The target is the NIPSNAP protein from Epibacterium ulvae.

Target sequence: MILEIRTYRLQPSLRDEFLNFFTEVNAPALRAGGMRVSEPMTDLDEPDIVHWIRGFSSLADRDRIKDAFYDTDIWHNEIEPIVMPMIVEMTVKLVEGEMPQLFLASS

Starting nanobody, numbered sequentially along the chain: QVQLVESGGGLVQAGGSLRLSCAASGFTFSRYAMYWYRQAPGKEREWVAAISNVLGITRYADSVKGRFTISRDNAKNTVYLQMNSLKPEDTAVYYCNVNIYRGGVIIDTYWGQGTQVTVSA

Here is the predicted structure of the unmutated complex.
């Protein structure tokens, strides 16, 4: 499968607010949109850095599923306006592999 | 083409106030969060304040909380920074900033040319 390893630098002091919104709202919406989404992880060295992983069956599925989700009203009106202002910088590493079960919620 | 133009900087004594403006064009202003950053001589650019597009949620660096207020006027495509109780440490070039995002990814980052704020003791 195709995995996105995502690393976000957040605005100072917003980590707990981000983790709460991600876990309660953002990640459930991504999963409902057909994405495999890990639990979020906090960086041990940088207090404002968080990591998470998202999985797809193929590159073509990644493109199709992402385009469909990010074109929705829930993304534009309810998620984007809240989550994107928290993020100062993001890095995405695209890799091939399997999603470790330890990163998934209790499916 | 995206353009951001800051104005309202100047020389002010400590304890004084200034209001900065940033006129934006070339994108759908009401859809994007807006940011203020500053850069003092010989230092890295640092974040100052942010305002979301829909809920009007404001956020501030600890060094400016209670003294600075960010606001926006979507009808005028303008973001403001009200700076009260200014200190010499606030001396910097102030920049407004927008990140253009698509599909949950920042695809472009734009900065204004900056406006100088100088706070004398």
């Amino acid at each position: 499968m195709i995995l996105e390893i995502r690393t976000y630098r957040l605005q100072p002091s917003l980590r707990d607010e981000f983790l709460n919104f991600f876990t309660e709202v953002n990640a459930p919406a991504l999963r409902a949109g057909g994405m495999r989404v890990s639990e979020p992880m906090t960086d041990l060295d940088e207090p404002d850095i968080v990591h998470w992983i998202r999985g797809f069956s193929s590159l073509a599925d990644r493109d199709r599923i992402k385009d469909a989700f990010y074109d929705t009203d829930i993304w534009h009106n309810e998620i984007e306006p809240i989550v994107m202002p928290m993020i100062v910088e993001m890095t995405v590493k695209l890799v091939e592999g399997e999603m470790p079960q330890l990163f998934l919620a209790s499916s | 083409q995206v353009q951001l133009v800051e104005s309202g900087g100047g020389l002010v004594q400590a304890g004084g106030s200034l209001r900065l403006s940033c006129a934006a064009s070339g994108f759908t202003f009401s859809r994007y969060a807006m940011y203020w950053y500053r850069q003092a001589p010989g230092k890295e650019r640092e974040w100052v304040a942010a305002i979301s597009n829909v809920l009007g949620i404001t956020r501030y660096a600890d060094s400016v909380k209670g003294r600075f207020t960010i606001s926006r006027d979507n009808a005028k495509n303008t973001v403001y920074l009200q700076m009260n109780s200014l200190k010499p440490e606030d001396t910097a070039v102030y920049y407004c900033n927008v990140n253009i995002y698509r599909g949950g990814v920042i695809i472009d980052t734009y900065w204004g040319q900056g406006t100088q704020v100088t706070v004398s003791a």

All structures and binding outcomes here are computed predictions, not measurements.

## Variant 1: Y101K

Y101K ranks worse than the starting design. The binder's Tyr101, in CDR3, rests against target Glu80 and Met84. Lysine could in principle pair with the glutamate, but the model cannot place this variant reliably, which suggests that charge is no substitute for the ring.

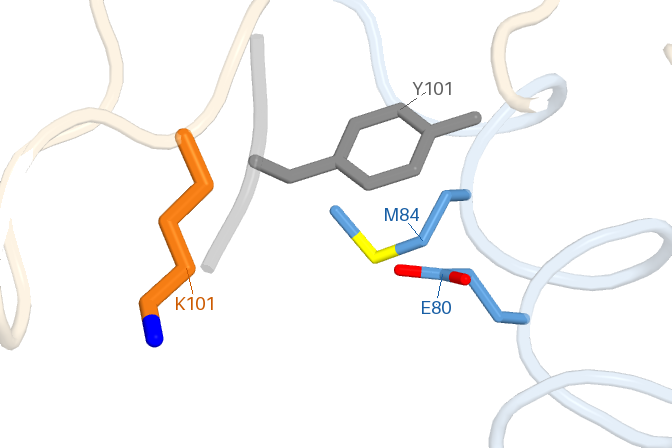
Y101K laid onto the earlier pose, with the old side chain gray, the new one orange and target Glu80 and Met84 blue. In every panel, a dashed line is a polar contact in that particular model; the description keeps to bonds found in a majority of the models.

## Variant 2: Y101F+T109D

The predicted effect of Y101F+T109D is negative. The binder loses the Tyr101 hydroxyl and gains a charge at CDR3 position 109, which had no stable target contact. No dependable bound structure emerges, and the two effects cannot be separated.

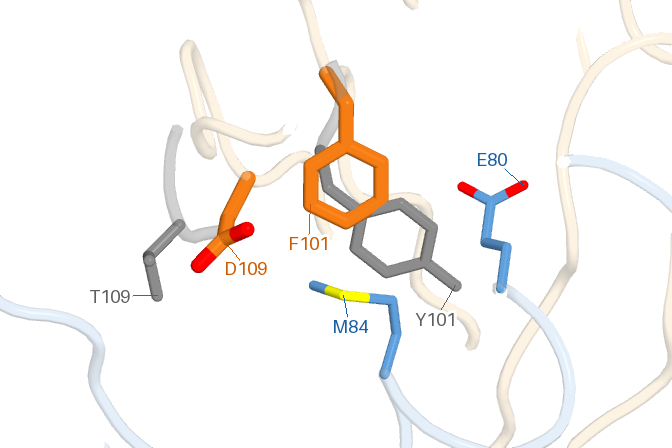
Y101F+T109D, with target Glu80 and Met84.

## Variant 3: L55V

L55V ranks better and becomes the best design so far. In the binder's CDR2, Leu55 touches target Ile82, whereas the shorter valine has no lasting partner. Binder Arg31 gains a salt bridge to target Glu80, so the benefit may come indirectly, from a shift in seating.

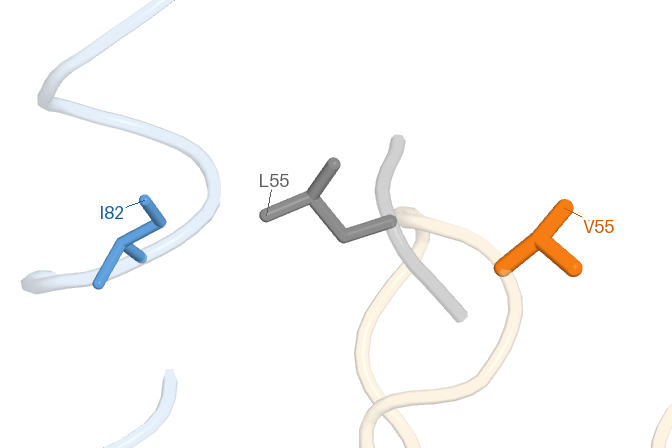
L55V, with target Ile82.

## Variant 4: Y101I

Y101I is expected to hurt badly. Isoleucine keeps the binder position hydrophobic, yet the binding arrangement becomes uncertain. A branched aliphatic side chain probably cannot reproduce the flat face that tyrosine offers target Glu80 and Met84.

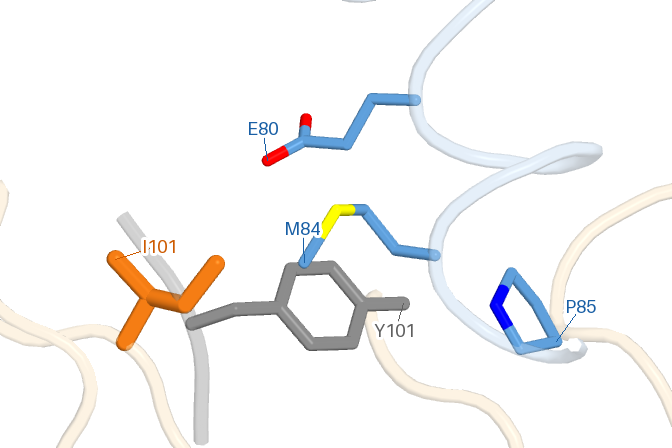
Y101I laid onto the earlier pose, with target Glu80, Met84 and Pro85.

## Variant 5: S52D+G103W

With S52D+G103W, the design is less likely to bind, by the model. In the binder's CDR3, Trp103 packs against target Tyr70, which glycine only grazed. In CDR2, however, Asp52 loses serine's hydrogen bond to the target Pro81 backbone. Aspartate cannot donate to a carbonyl, a plausible cost, though neither swap is tested alone.

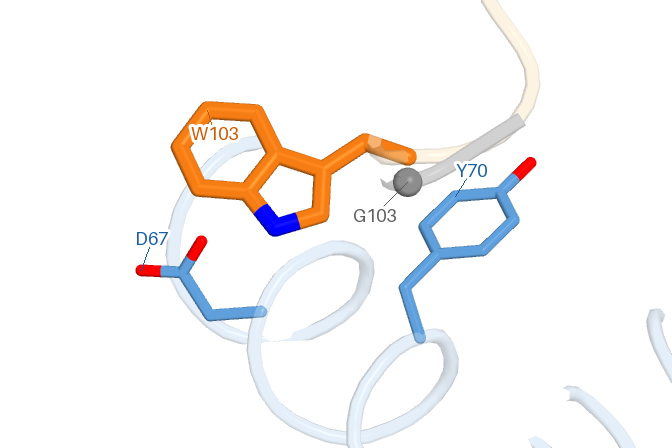
G103W, with target Asp67 and Tyr70.

## Variant 6: Y101T

Y101T ranks far worse, and the model finds no reliable placement. Threonine has a hydroxyl but is probably too short to span target Glu80 and Met84 as the binder's tyrosine does.

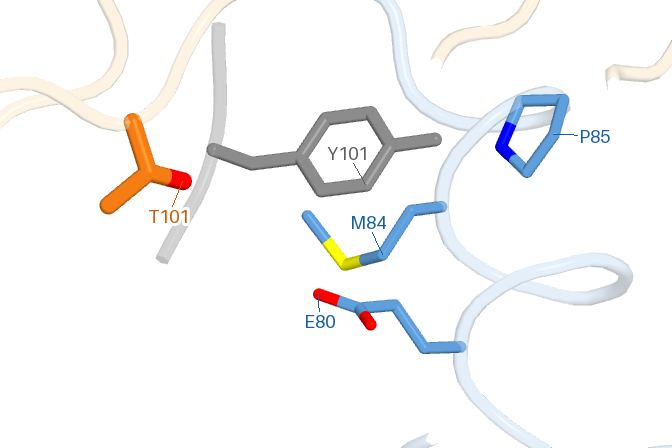
Y101T laid onto the earlier pose, with target Glu80, Met84 and Pro85.

## Variant 7: G103S

G103S has a strongly negative predicted effect. Binder Gly103 only brushes target Tyr70 and Trp75, and the serine variant yields no trustworthy complex. Such faint contacts do not explain so large a drop.

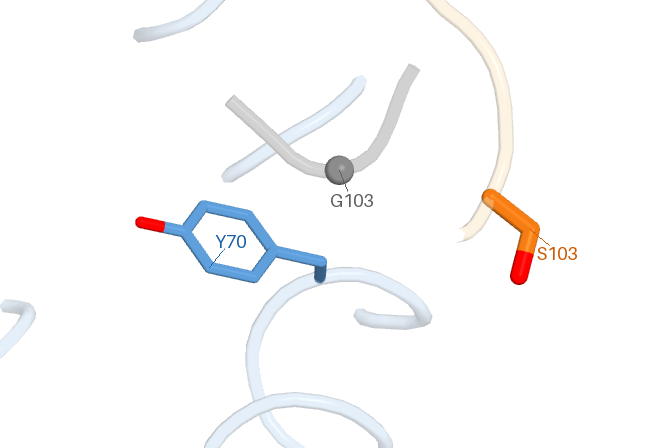
G103S laid onto the earlier pose, with target Tyr70.

## Variant 8: R59Y

R59Y ranks far better and is carried forward. In the binder's CDR2, Arg59 touches target Leu14 and forms a salt bridge with Glu17. Tyrosine gives up that bridge, but lies against target Leu14, Pro85 and Met86 and hydrogen-bonds to the Ile82 backbone. A ring with a polar tip seems to suit this largely nonpolar patch. Elsewhere, binder Tyr101 gains a hydrogen bond to target Glu80, while binder Arg31 and Tyr35 lose polar contacts.

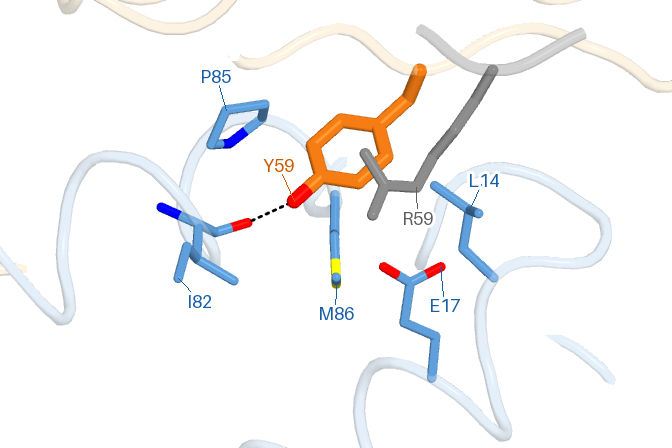
R59Y, with target Leu14, Glu17, Ile82, Pro85 and Met86.

## Variant 9: I57R+Y101H

I57R+Y101H is expected to hurt. Binder position 57, in CDR2, moves from target Pro81 to Ile82. Binder His101 still meets target Glu80 and Met84 but lacks tyrosine's hydrogen bond to Glu80, perhaps through shorter reach. Either swap could be responsible.

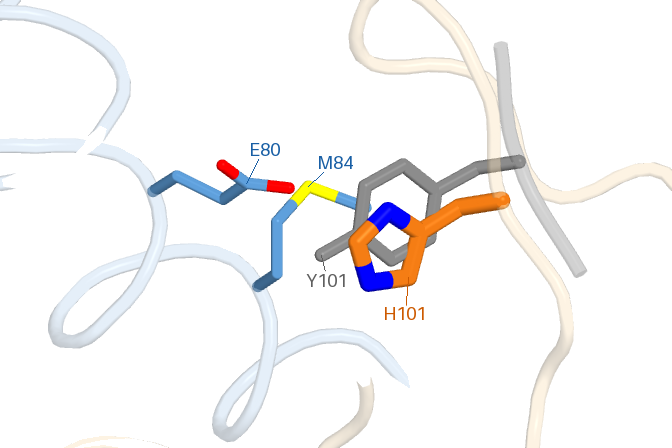
Y101H, with target Glu80 and Met84.

## Variant 10: I106V

By the model, I106V makes binding less likely. In the binder's CDR3, Ile106 covers target Glu89 and Met90, while valine, a carbon smaller, reaches only Met90. Hydrogen bonds from binder Tyr37 to target Gln11 and from binder Asn99 to target Ile87 also go, suggesting that isoleucine helps seat the wider interface.

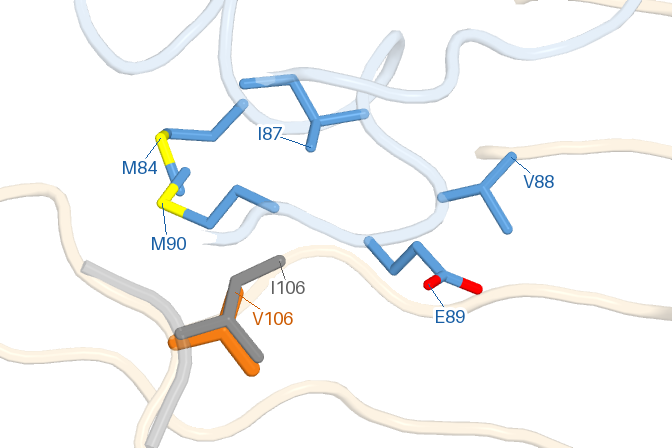
I106V, with target Met84 and Ile87 through Met90.

## Variant 11: Y101F

Y101F alone ranks far worse. The binder's phenylalanine stays on target Met84 but loses both the packing and the hydrogen bond with Glu80. Binder Tyr37 and Asn99 again lose hydrogen bonds. Only the hydroxyl is removed, so an aromatic ring by itself appears insufficient.

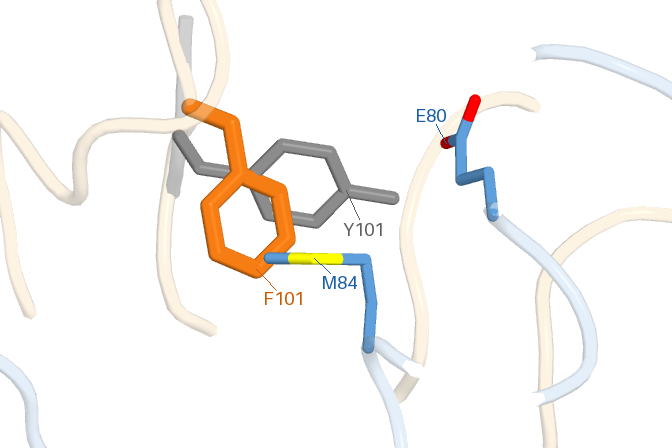
Y101F, with target Glu80 and Met84.

## Variant 12: A50I+V105Q

The predicted effect of A50I+V105Q is positive, and both swaps are kept. In the binder's CDR2, Ala50 hardly reaches target Pro85, while the larger isoleucine packs against target Gln11. In CDR3, Gln105 trades valine's nonpolar contacts with target Met90 and Val92 for a hydrogen bond to Arg6. Binder Tyr35, Trp47 and Ser52 also form new hydrogen bonds to the target backbone. The credit cannot be divided between the swaps.

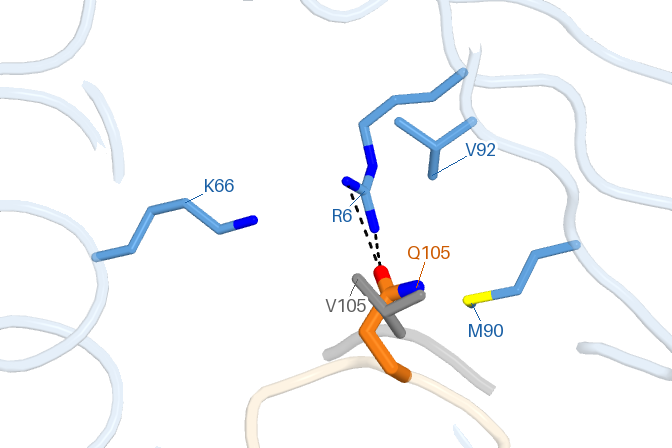
V105Q, with target Arg6, Lys66, Met90 and Val92.

## Variant 13: Y59R+Q105V

Y59R+Q105V is far less likely to bind, by the model. Binder Arg59 regains its salt bridge to target Glu17 but drops the bond to the Ile82 backbone, and binder Val105 returns from target Arg6 to Met90. Given variant 8, losing the tyrosine is the likelier cause.

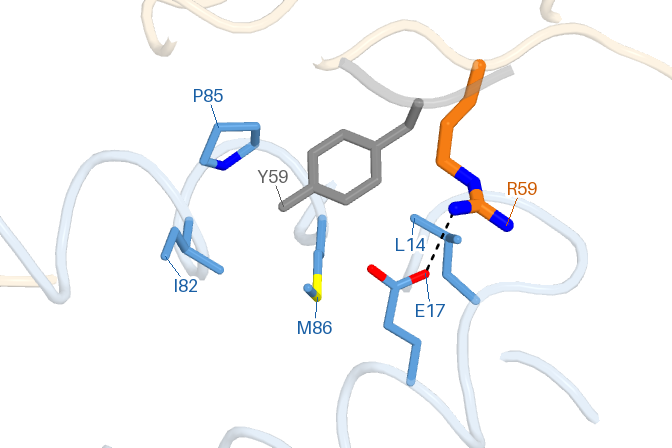
Y59R, with target Leu14, Glu17, Ile82, Pro85 and Met86.

## Variant 14: G103D+Q105V

G103D+Q105V is expected to help and becomes the best design so far. Binder Asp103 settles against target Tyr70, despite the like charge of target Asp67 nearby. Binder Val105 makes only glancing contacts, and the backbone of neighboring Gly104 takes over hydrogen bonding to target Arg6. The loop may fit better overall, but neither swap is isolated.

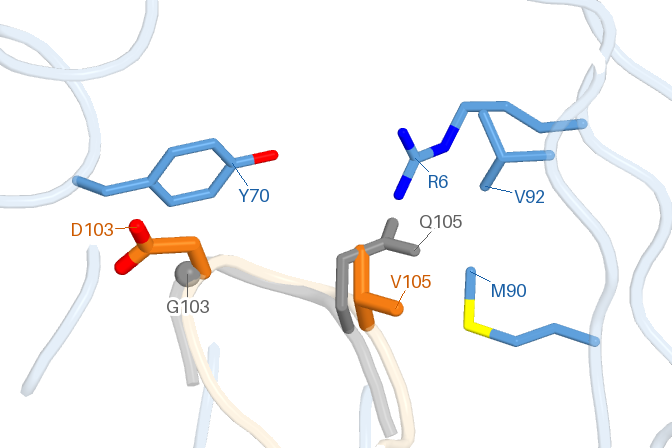
G103D+Q105V, with target Arg6, Tyr70, Met90 and Val92.

## Variant 15: N99D

N99D ranks worse. In the binder's CDR3, Asn99 hydrogen-bonds to the backbone of target Ile87 and Val88. Aspartate scarcely touches them, probably because it lacks the amide donor. The bond from binder Gly104 to target Arg6 is also lost.

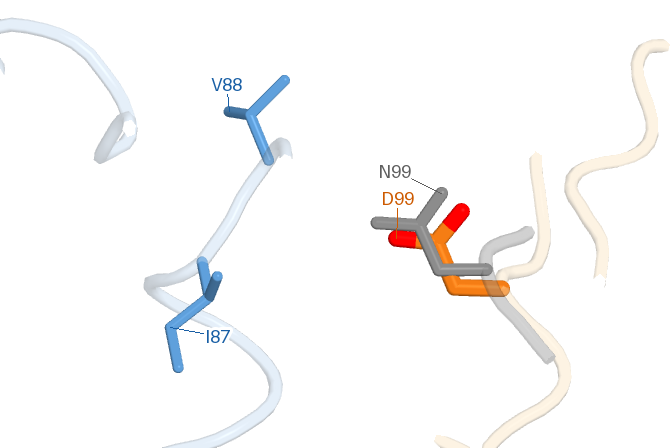
N99D, with target Ile87 and Val88.

## Variant 16: S52N+D103S

For S52N+D103S, the predicted effect is strongly negative. Binder Asn52 keeps the bond to the target Pro81 backbone, and binder Ser103 still meets target Tyr70, but binder Asn99 and Gly104 lose bonds to target Ile87 and Arg6. Variant 7 casts suspicion on the serine, though local contacts explain little.

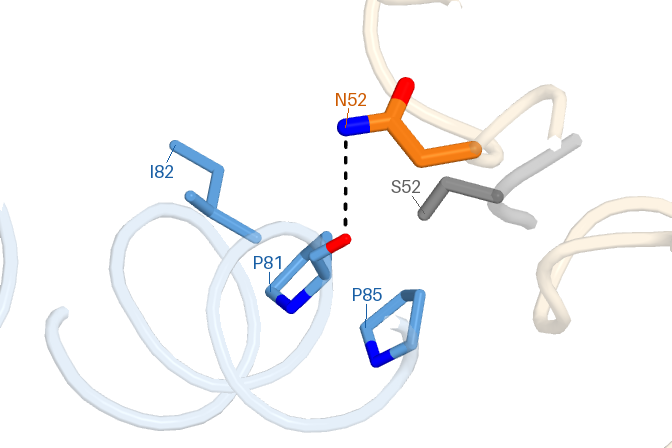
S52N, with target Pro81, Ile82 and Pro85.

## Variant 17: G104V

G104V ranks far worse. The binder's new valine contacts target Tyr70, Trp75, Met84 and Met90, but the backbone bond to target Arg6 disappears, and binder Asp103 leaves Tyr70. The added packing may come at the price of a loop shape that needs glycine.

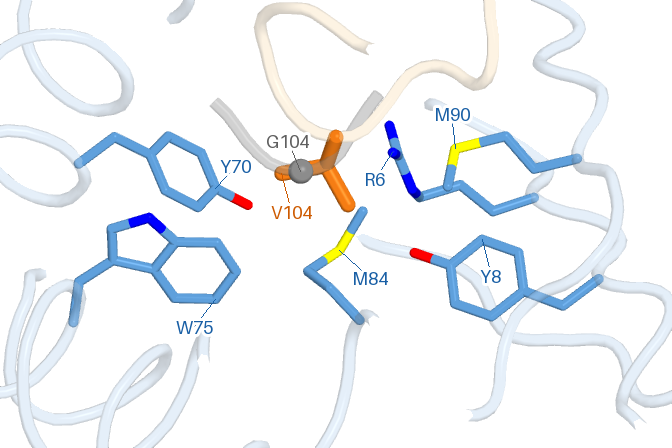
G104V, with target Arg6, Tyr8, Tyr70, Trp75, Met84 and Met90.

## Variant 18: Y35W+I57L

Y35W+I57L is expected to hurt. In the binder's CDR1, Trp35 stays against target Pro85 but loses tyrosine's hydrogen bond to its backbone. Binder Leu57 touches target Ile82 as isoleucine did. The missing bond is a plausible cause, though the swaps are not separated.

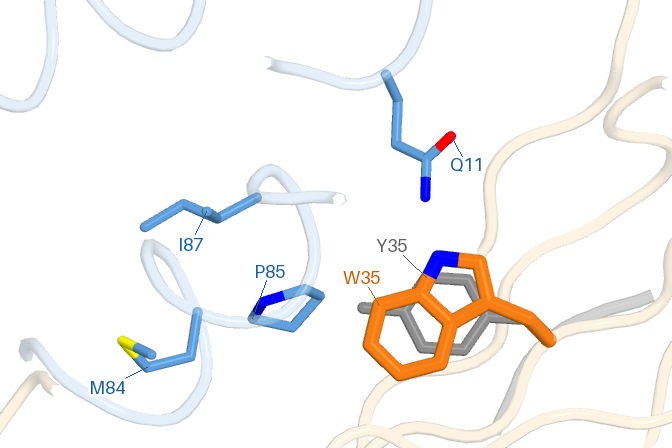
Y35W, with target Gln11, Met84, Pro85 and Ile87.

## The resulting design

Variant 14 is the best overall. It carries A50I+L55V+R59Y+G103D, ranks far better than the start and has a confidently predicted interface.

Final sequence: QVQLVESGGGLVQAGGSLRLSCAASGFTFSRYAMYWYRQAPGKEREWVAIISNVVGITYYADSVKGRFTISRDNAKNTVYLQMNSLKPEDTAVYYCNVNIYRDGVIIDTYWGQGTQVTVSA

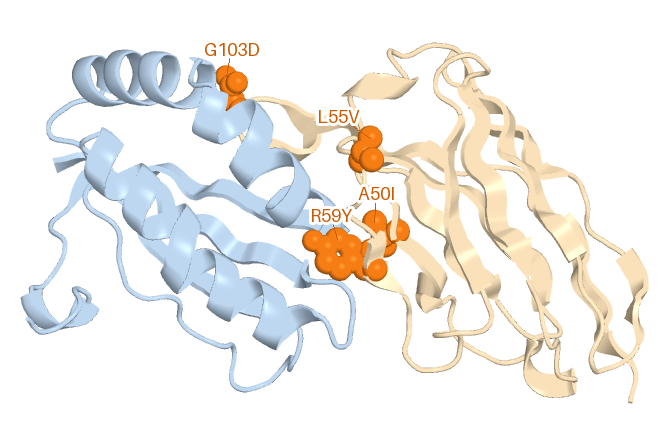
The final complex, with the target pale blue, the binder pale orange and side chains that differ from the start as orange spheres.

## What this target wants

The predictions favor tyrosines at binder positions 59 and 101, pairing a ring with a hydroxyl against the target stretch from Glu80 to Met86. They also favor hydrogen-bond donors facing the target backbone: binder Asn99 and, less certainly, Tyr35 and Ser52. In the binder's CDR3, glycine is preferred to valine at 104, as is isoleucine at 106, while in CDR2 valine beats leucine at 55. Binder Ile50 and Asp103 are supported only through paired swaps.

The predictions argue against replacing either key tyrosine, even with a complementary charge, and against serine at binder position 103 or aspartate in place of a donor. Extra packing that costs a backbone hydrogen bond is likewise expected to be a poor trade.